# Fitting a nanobody to a hemerythrin-like protein

The binder covers a mostly helical surface of a hemerythrin-like domain-containing protein from Sphingobium, where nonpolar side chains lie among charged ones. The binder is a nanobody, a single antibody domain whose framework carries three loops, CDR1, CDR2 and CDR3.

Target sequence: MDLDELRRQHAEIGLTARALERAVAEEYQPEGVARLRWQLARQLLTHVALEDRIFYPTLKRSPEASTRDHATALEKELGALGERFRAYMTDWSDMRIGREWPAFCVETRLILDMLMERVGREDRLFDTLSQRRGIDRSPAARSA

Starting nanobody sequence: EVQLVESGGGLVQAGGSLRLSCVASGIDLEDEPIAWYRQPPGNERDWVATILLEYLFYADSVKGRFTVSRDNAKNTLYLQMNSLEPEDTATYYCWDEDNQIWGQGTLVTVSS

Predicted structure:
Amino acid sequence: MDLDELRRQHAEIGLTARALERAVAEEYQPEGVARLRWQLARQLLTHVALEDRIFYPTLKRSPEASTRDHATALEKELGALGERFRAYMTDWSDMRIGREWPAFCVETRLILDMLMERVGREDRLFDTLSQRRGIDRSPAARSA
Amino acid sequence: EVQLVESGGGLVQAGGSLRLSCVASGIDLEDEPIAWYRQPPGNERDWVATILLEYLFYADSVKGRFTVSRDNAKNTLYLQMNSLEPEDTATYYCWDEDNQIWGQGTLVTVSS
């Protein structure tokens, strides 16, 4: 599993999320909101698919019980966020965004806050796994 | 070069069905966020549906009536339109969000 690739994807998601956050801070709808939304959707859903198929299954096979438990818990929370994000994309058509800009901004800020909180938790897990590489070379450090 | 070519438009009575096709070249549709848009006469283009990876997204106005599907072997996106209403009358376009490319459009007219 390439943790550096996952971190790069997090950095890309963060840049797009910040751009969308800036857009929804405007009193009136700026140009490019649809482009930013679908760019974020592609980045996020591609990233989640990689995590669901490779990253989380790998961690759930870890010899360390603490790693398996953390992976299982975070995977469940990520699934719920993914469902919420897909519903958000569907609920907000281009026309509705134009008609209900203030409500769209409120819901977008909420979704972005939830997304970035999850990215931060995954980044901390990546950091923990990077540190454990040295521990993984020691048989006494394993607890599975 | 990326190209999108729509087809399958025509005249249909209210309550009827029609299937549109969008054939892509120069890209692999499996990897791209591809959308259907429509432009009613005298109005702006309006989002209809998007396929991204295995996920499908629909505007409220078409949910339950329209279905998007993709045939990766033919590099073709389909829009199955059922229970058509006169307000569905529009020119329908494919849109590739990443390359910012429109197709030429195919006209759908729904008569009452």

Every structure and outcome here is computed, with nothing measured in a laboratory. Residues are numbered sequentially along each chain, not by an antibody scheme.

## 1. D31G

Is the D31G variant predicted to bind the target worse than the starting design?

No, it is predicted to bind better, and D31G is carried forward. In CDR1, D31 has no lasting contact with the target, while G31 just brushes the target's R42. Elsewhere, binder L53 comes to rest against target T46, and binder E97 gains contact with target A34 and a hydrogen bond to the backbone of R35. Small, flexible glycine may let the loops settle closer.

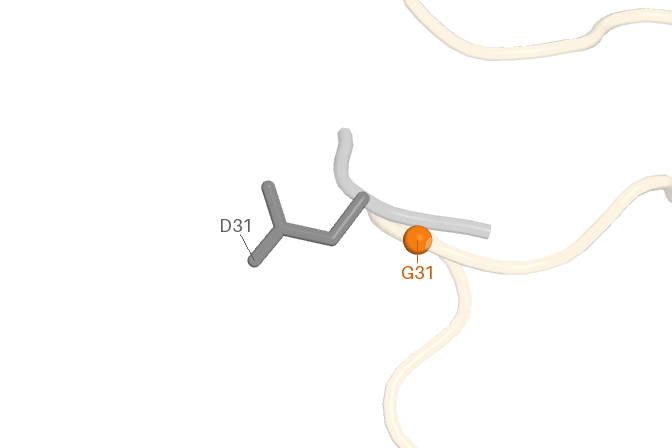
D31G is shown with the old side chain gray and the new residue orange; target residues, blue in other close-ups, are too distant to draw. The close-ups each come from a single predicted structure, whose polar contacts are dashed; the text counts only contacts that most of the models share.

## 2. Y55I and Q100D

Do Y55I and Q100D together sacrifice predicted binding strength?

Yes, a great deal, and neither is kept. Beforehand, Y55 in CDR2 lies against target L45 and R86, and Q100 in CDR3 grazes target R35. The variant cannot be placed reliably on the target, so there are no new contacts to examine, and either substitution or both could be responsible.

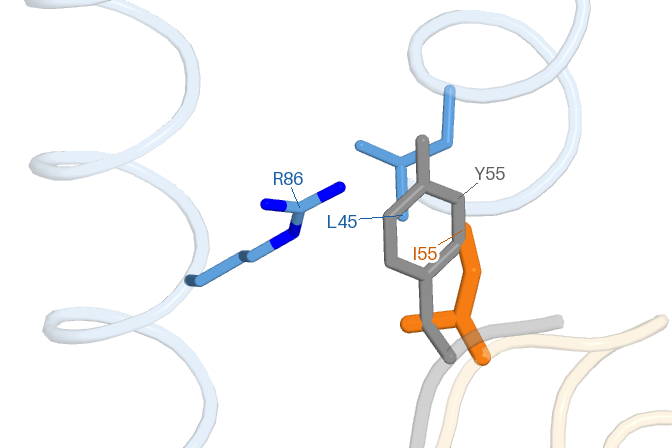
Y55I is shown with target L45 and R86.

## 3. L56E

How does the L56E variant compare with the best design so far in predicted affinity?

It outperforms that design, so L56E stays. Neither leucine nor glutamate at this CDR2 position touches the target consistently. A charged side chain may suit an exposed spot, but the contacts do not explain the gain.

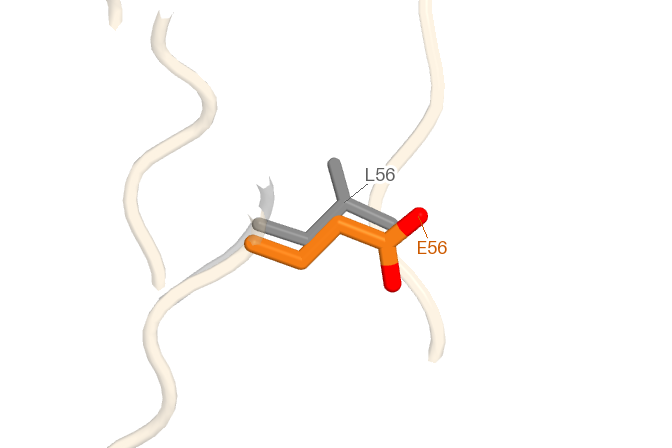
L56E is shown with no target residue near enough to draw.

## 4. L52D

Is the L52D variant expected to bind worse than the best design so far?

Yes, far worse, and leucine stays. L52 in CDR2 nestles against target W38, A41 and R42, whereas the aspartate variant has no dependable bound arrangement. Burying a charge in this largely nonpolar patch probably costs more than any attraction to R42 can repay.

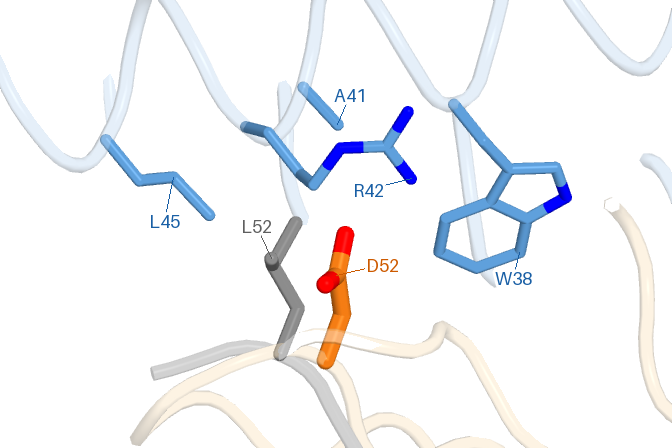
L52D is shown with target W38, A41, R42 and L45.

## 5. I34L

Does I34L sacrifice modelled binding strength?

Yes, it does, and the variant is set aside. This CDR1 residue makes no persistent target contact as isoleucine or as leucine. The contacts leave the loss unexplained, though different branching could alter how the nanobody supports its own loop.

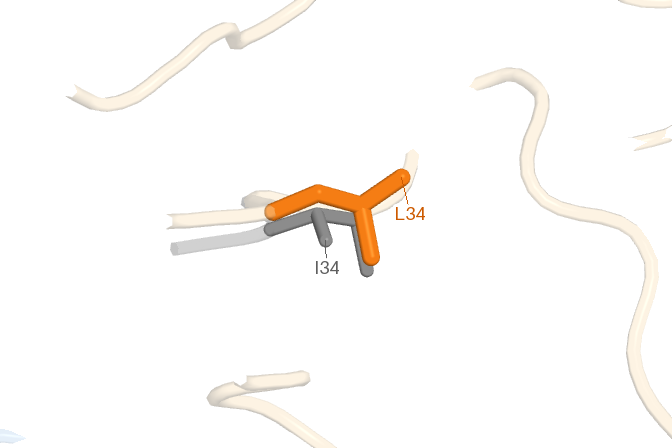
I34L is shown without target residues, as none lies close enough.

## 6. D98W

How does the predicted affinity of the D98W variant compare with that of the best design so far?

It falls short, and aspartate stays. D98 in CDR3 forms a salt bridge, a pairing of opposite charges, with target R42. W98 instead leans on target Q39 and R42 and hydrogen-bonds through its backbone to R35. Binder G31 gains a backbone hydrogen bond to R42, while binder Q100 loses its contact with R35. The added contacts apparently do not make up for those lost.

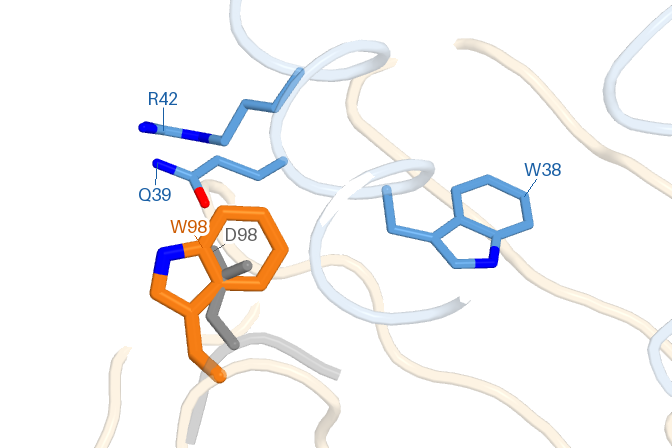
D98W is shown with target W38, Q39 and R42.

## 7. Q100Y

Is the Q100Y variant predicted to bind worse than the best design so far?

Yes, much worse, so it is dropped. Q100 in CDR3 rests against target R35, and tyrosine keeps that contact while adding a hydrogen bond to the same arginine. The contacts do not account for the loss, a reminder that an extra hydrogen bond need not improve a design.

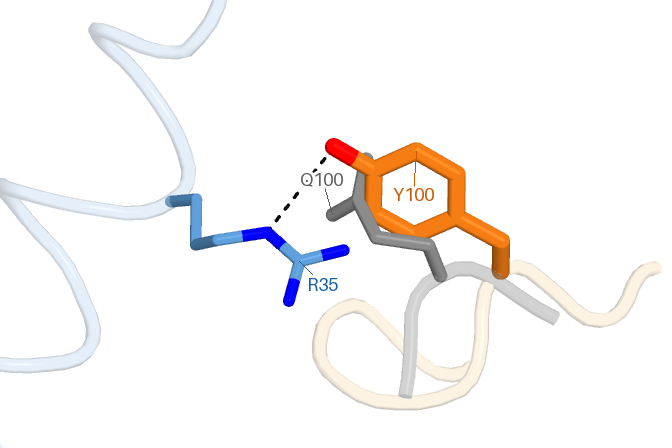
Q100Y is shown with target R35.

## 8. F57H

Does F57H give up predicted binding strength?

Yes, the loss is large, and phenylalanine stays. F57 in CDR2 presses against target W38, R86 and M89, but with histidine no trustworthy complex emerges. Its smaller, more polar ring is probably a poor partner for tryptophan, methionine and the hydrocarbon stem of arginine.

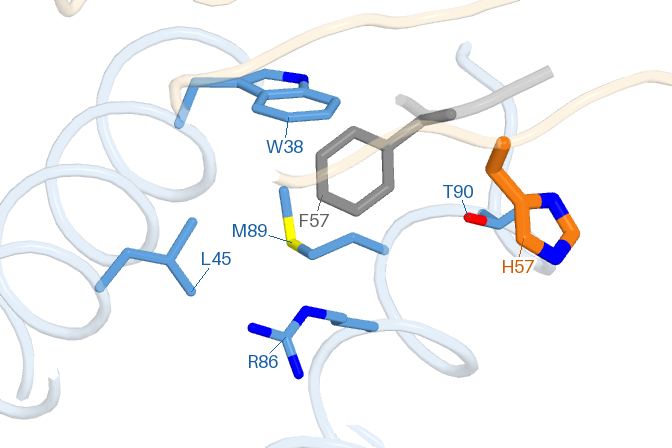
F57H is shown with target W38, L45, R86, M89 and T90.

## 9. L52I

Where does the L52I variant stand against the best design so far in computed affinity?

It falls far short and is discarded. Isoleucine keeps this CDR2 position's contacts with target W38, A41 and R42 and adds L45, but the wider interface shifts. Binder P33 moves from target W38 to R42, framework W47 moves from target S93 to W38, and framework Y37 loses its hydrogen bond to target D94. Isoleucine branches nearer the backbone than leucine, which may force the nanobody to sit differently.

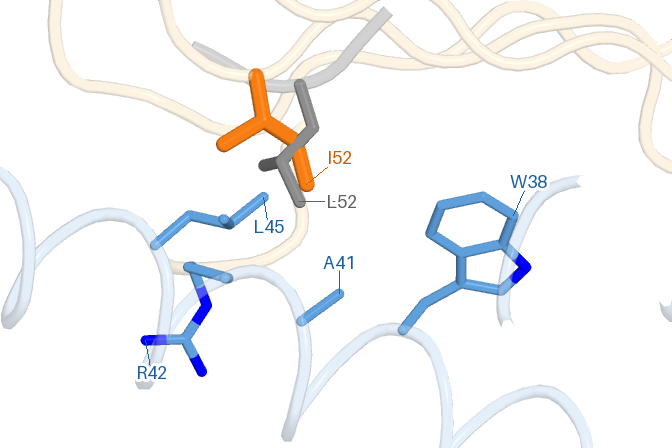
L52I is shown with target W38, A41, R42 and L45.

## 10. E97R

Is the E97R variant modelled as a worse binder than the best design so far?

Yes, by a wide margin, so glutamate remains. E97 in CDR3 lies against target A34, R35 and W38 and hydrogen-bonds to the backbone of R35. With arginine, the nanobody's placement becomes uncertain. A longer, positive side chain plausibly fits badly near the target's positive R35 and R42.

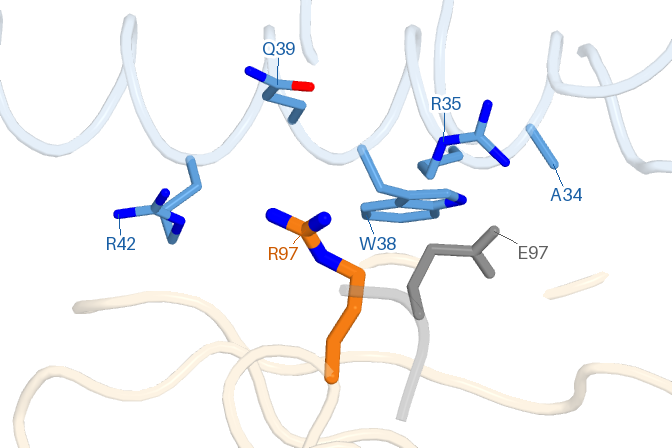
E97R is shown with target A34, R35, W38, Q39 and R42.

## 11. P33I

Does P33I sacrifice expected binding strength?

No, predicted strength improves, and P33I is carried forward. P33 in CDR1 touches target W38, while I33 reaches both W38 and R42. Binder G31 also gains a backbone hydrogen bond to R42. The larger nonpolar side chain may fill the space better, and removing proline's ring may free the loop to adjust.

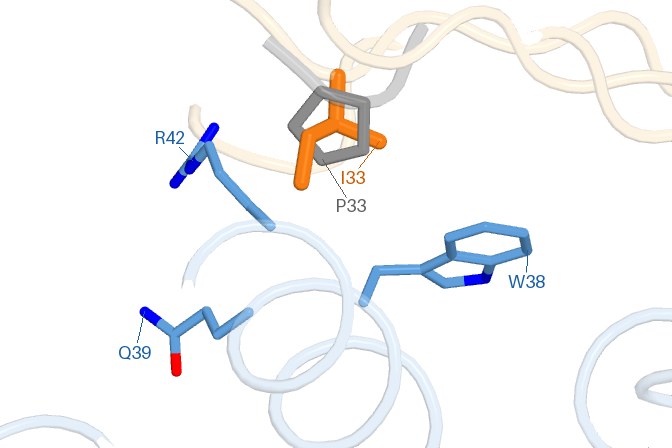
P33I is shown with target W38, Q39 and R42.

## 12. I34L and Y55K

How does a variant with I34L and Y55K compare with the best design so far in predicted affinity?

It comes out ahead, and both substitutions are kept. Position 34 in CDR1 still has no regular target contact, and K55 in CDR2 rests on target L45 as tyrosine does, presumably through its hydrocarbon stem. Framework D46 gains hydrogen bonds to target S93 and the backbone of M95, although it also approaches the like-charged target D94.

I34L alone is unfavorable in variant 5, which makes Y55K tempting to credit. However, P33I has since changed the neighboring residue and Y55K is never tried alone, so the gain belongs to the pair.

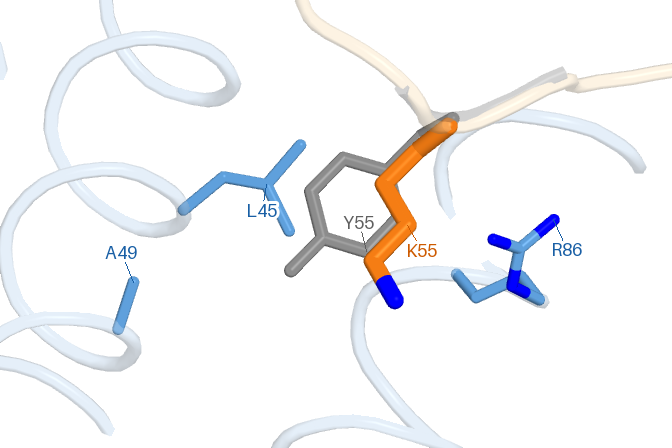
Y55K is shown with target L45, A49 and R86.

## 13. I33E

Is the I33E variant predicted to bind worse than the best design so far?

Yes, far worse, and isoleucine stays. I33 in CDR1 sits against target W38 and R42, while the glutamate variant finds no convincing position on the target. Although glutamate could in principle pair with R42, this spot seems to favor nonpolar contact with W38, which both proline and isoleucine supply.

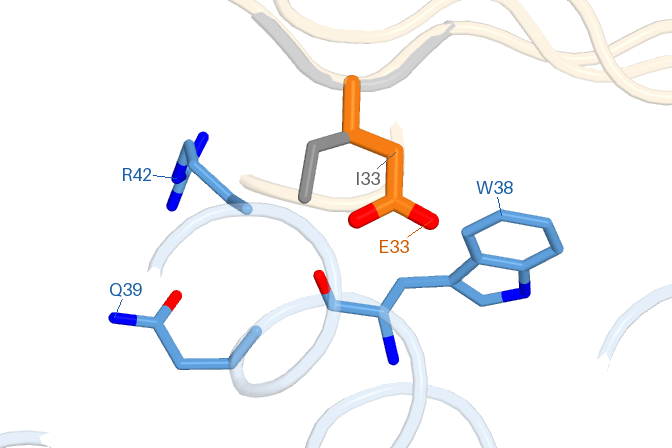
I33E is overlaid on the earlier design's pose, with target W38, Q39 and R42.

## 14. F57W

Does F57W cost predicted binding strength?

Yes, it does, and phenylalanine is retained. Both rings at this CDR2 position contact target W38, R86, M89 and T90, but tryptophan trades target L45 for F85. Binder D46 is also no longer close to target D94, which should ease repulsion. Taken with F57H, the result suggests that phenylalanine has the best size and character of the three rings.

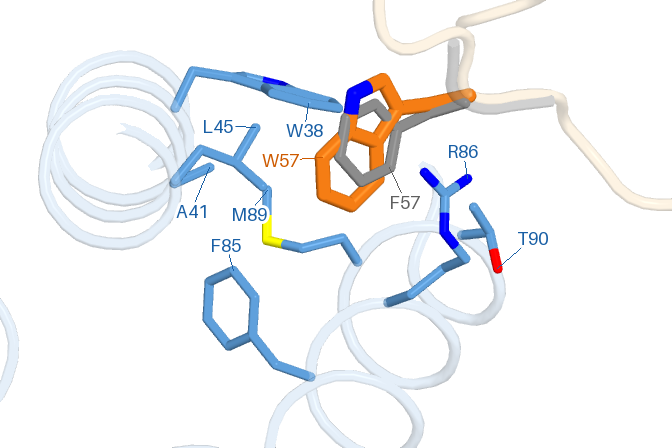
F57W is shown with target W38, A41, L45, F85, R86, M89 and T90.

## 15. D98G

How does the D98G variant fare against the best design so far in modelled affinity?

It falls far behind and is not kept. The salt bridge from CDR3 to target R42 disappears, and glycine makes no sustained contact in its place. That may be why the loss exceeds the one with tryptophan, which still lies against the target.

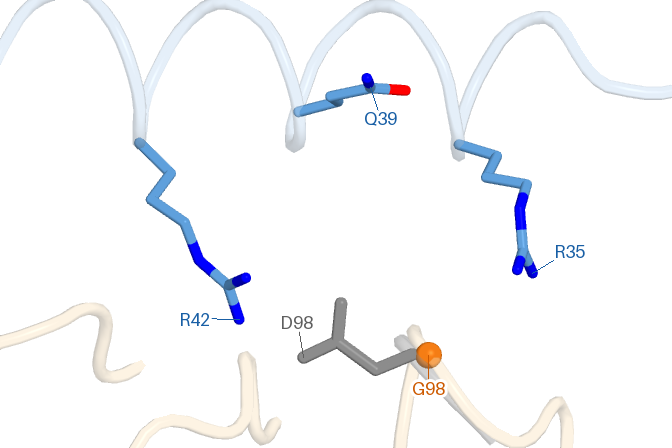
D98G is shown with target R35, Q39 and R42.

## 16. D98P

Is the D98P variant expected to bind worse than the best design so far?

Yes, much worse, so aspartate again remains. Proline only skims target R42 and cannot form the salt bridge. Binder E97 also loses its packing against target R35, and binder D46 is no longer near target D94. The missing negative charge, common to all three replacements of D98, is the likeliest cause, and proline may also distort CDR3.

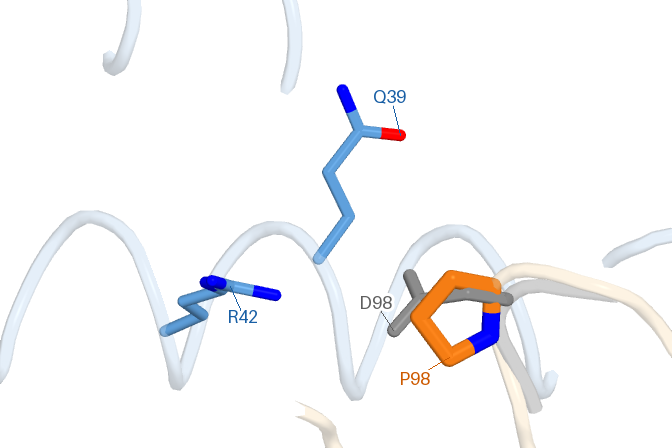
D98P is shown with target Q39 and R42.

## 17. L52Y

Does L52Y sacrifice computed binding strength?

Yes, severely, and leucine is kept. L52 in CDR2 now fits among target W38, A41, R42 and L45, whereas the tyrosine variant yields no reliable complex. The ring is probably too bulky for a site that also disfavors aspartate's charge and isoleucine's shape.

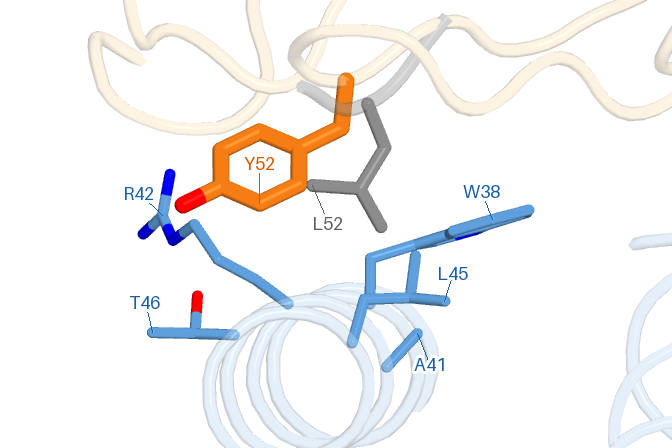
L52Y is overlaid on the earlier design's pose, with target W38, A41, R42, L45 and T46.

## The resulting design and what the target wants

The best design overall carries D31G, P33I, I34L, Y55K and L56E. It is predicted to bind far better than the starting nanobody, and its interface is modelled with confidence.

Final nanobody sequence: EVQLVESGGGLVQAGGSLRLSCVASGIDLEGEILAWYRQPPGNERDWVATILLEKEFYADSVKGRFTVSRDNAKNTLYLQMNSLEPEDTATYYCWDEDNQIWGQGTLVTVSS

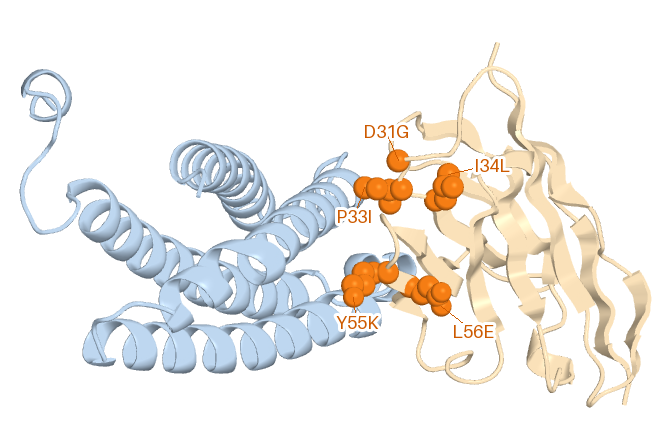
The whole final complex is shown with the target pale blue, the binder pale orange and the side chains that differ from the start as orange spheres.

The predictions favor closely fitted nonpolar side chains around the target's W38 and L45: leucine at binder position 52, phenylalanine at 57 and isoleucine at 33. Beside this core, they favor acidic CDR3 residues, with D98 pairing with target R42 and E97 hydrogen-bonding to the backbone of target R35. Glutamine is preferred to tyrosine at binder position 100.

Glycine at binder position 31, glutamate at 56 and the L34 and K55 pair are also favored, perhaps indirectly. The modelled framework extends the interface, with Y37 hydrogen-bonding to target D94, E44 pairing with target R99, and D46 and W47 meeting target S93, though no variant tests these positions.

The predictions argue against acidic residues at binder positions 33 and 52, reshaping L52 or F57, reversing the charge at 97 and removing it at 98. On this surface, fit and suitable chemistry appear to matter more than simply adding contacts.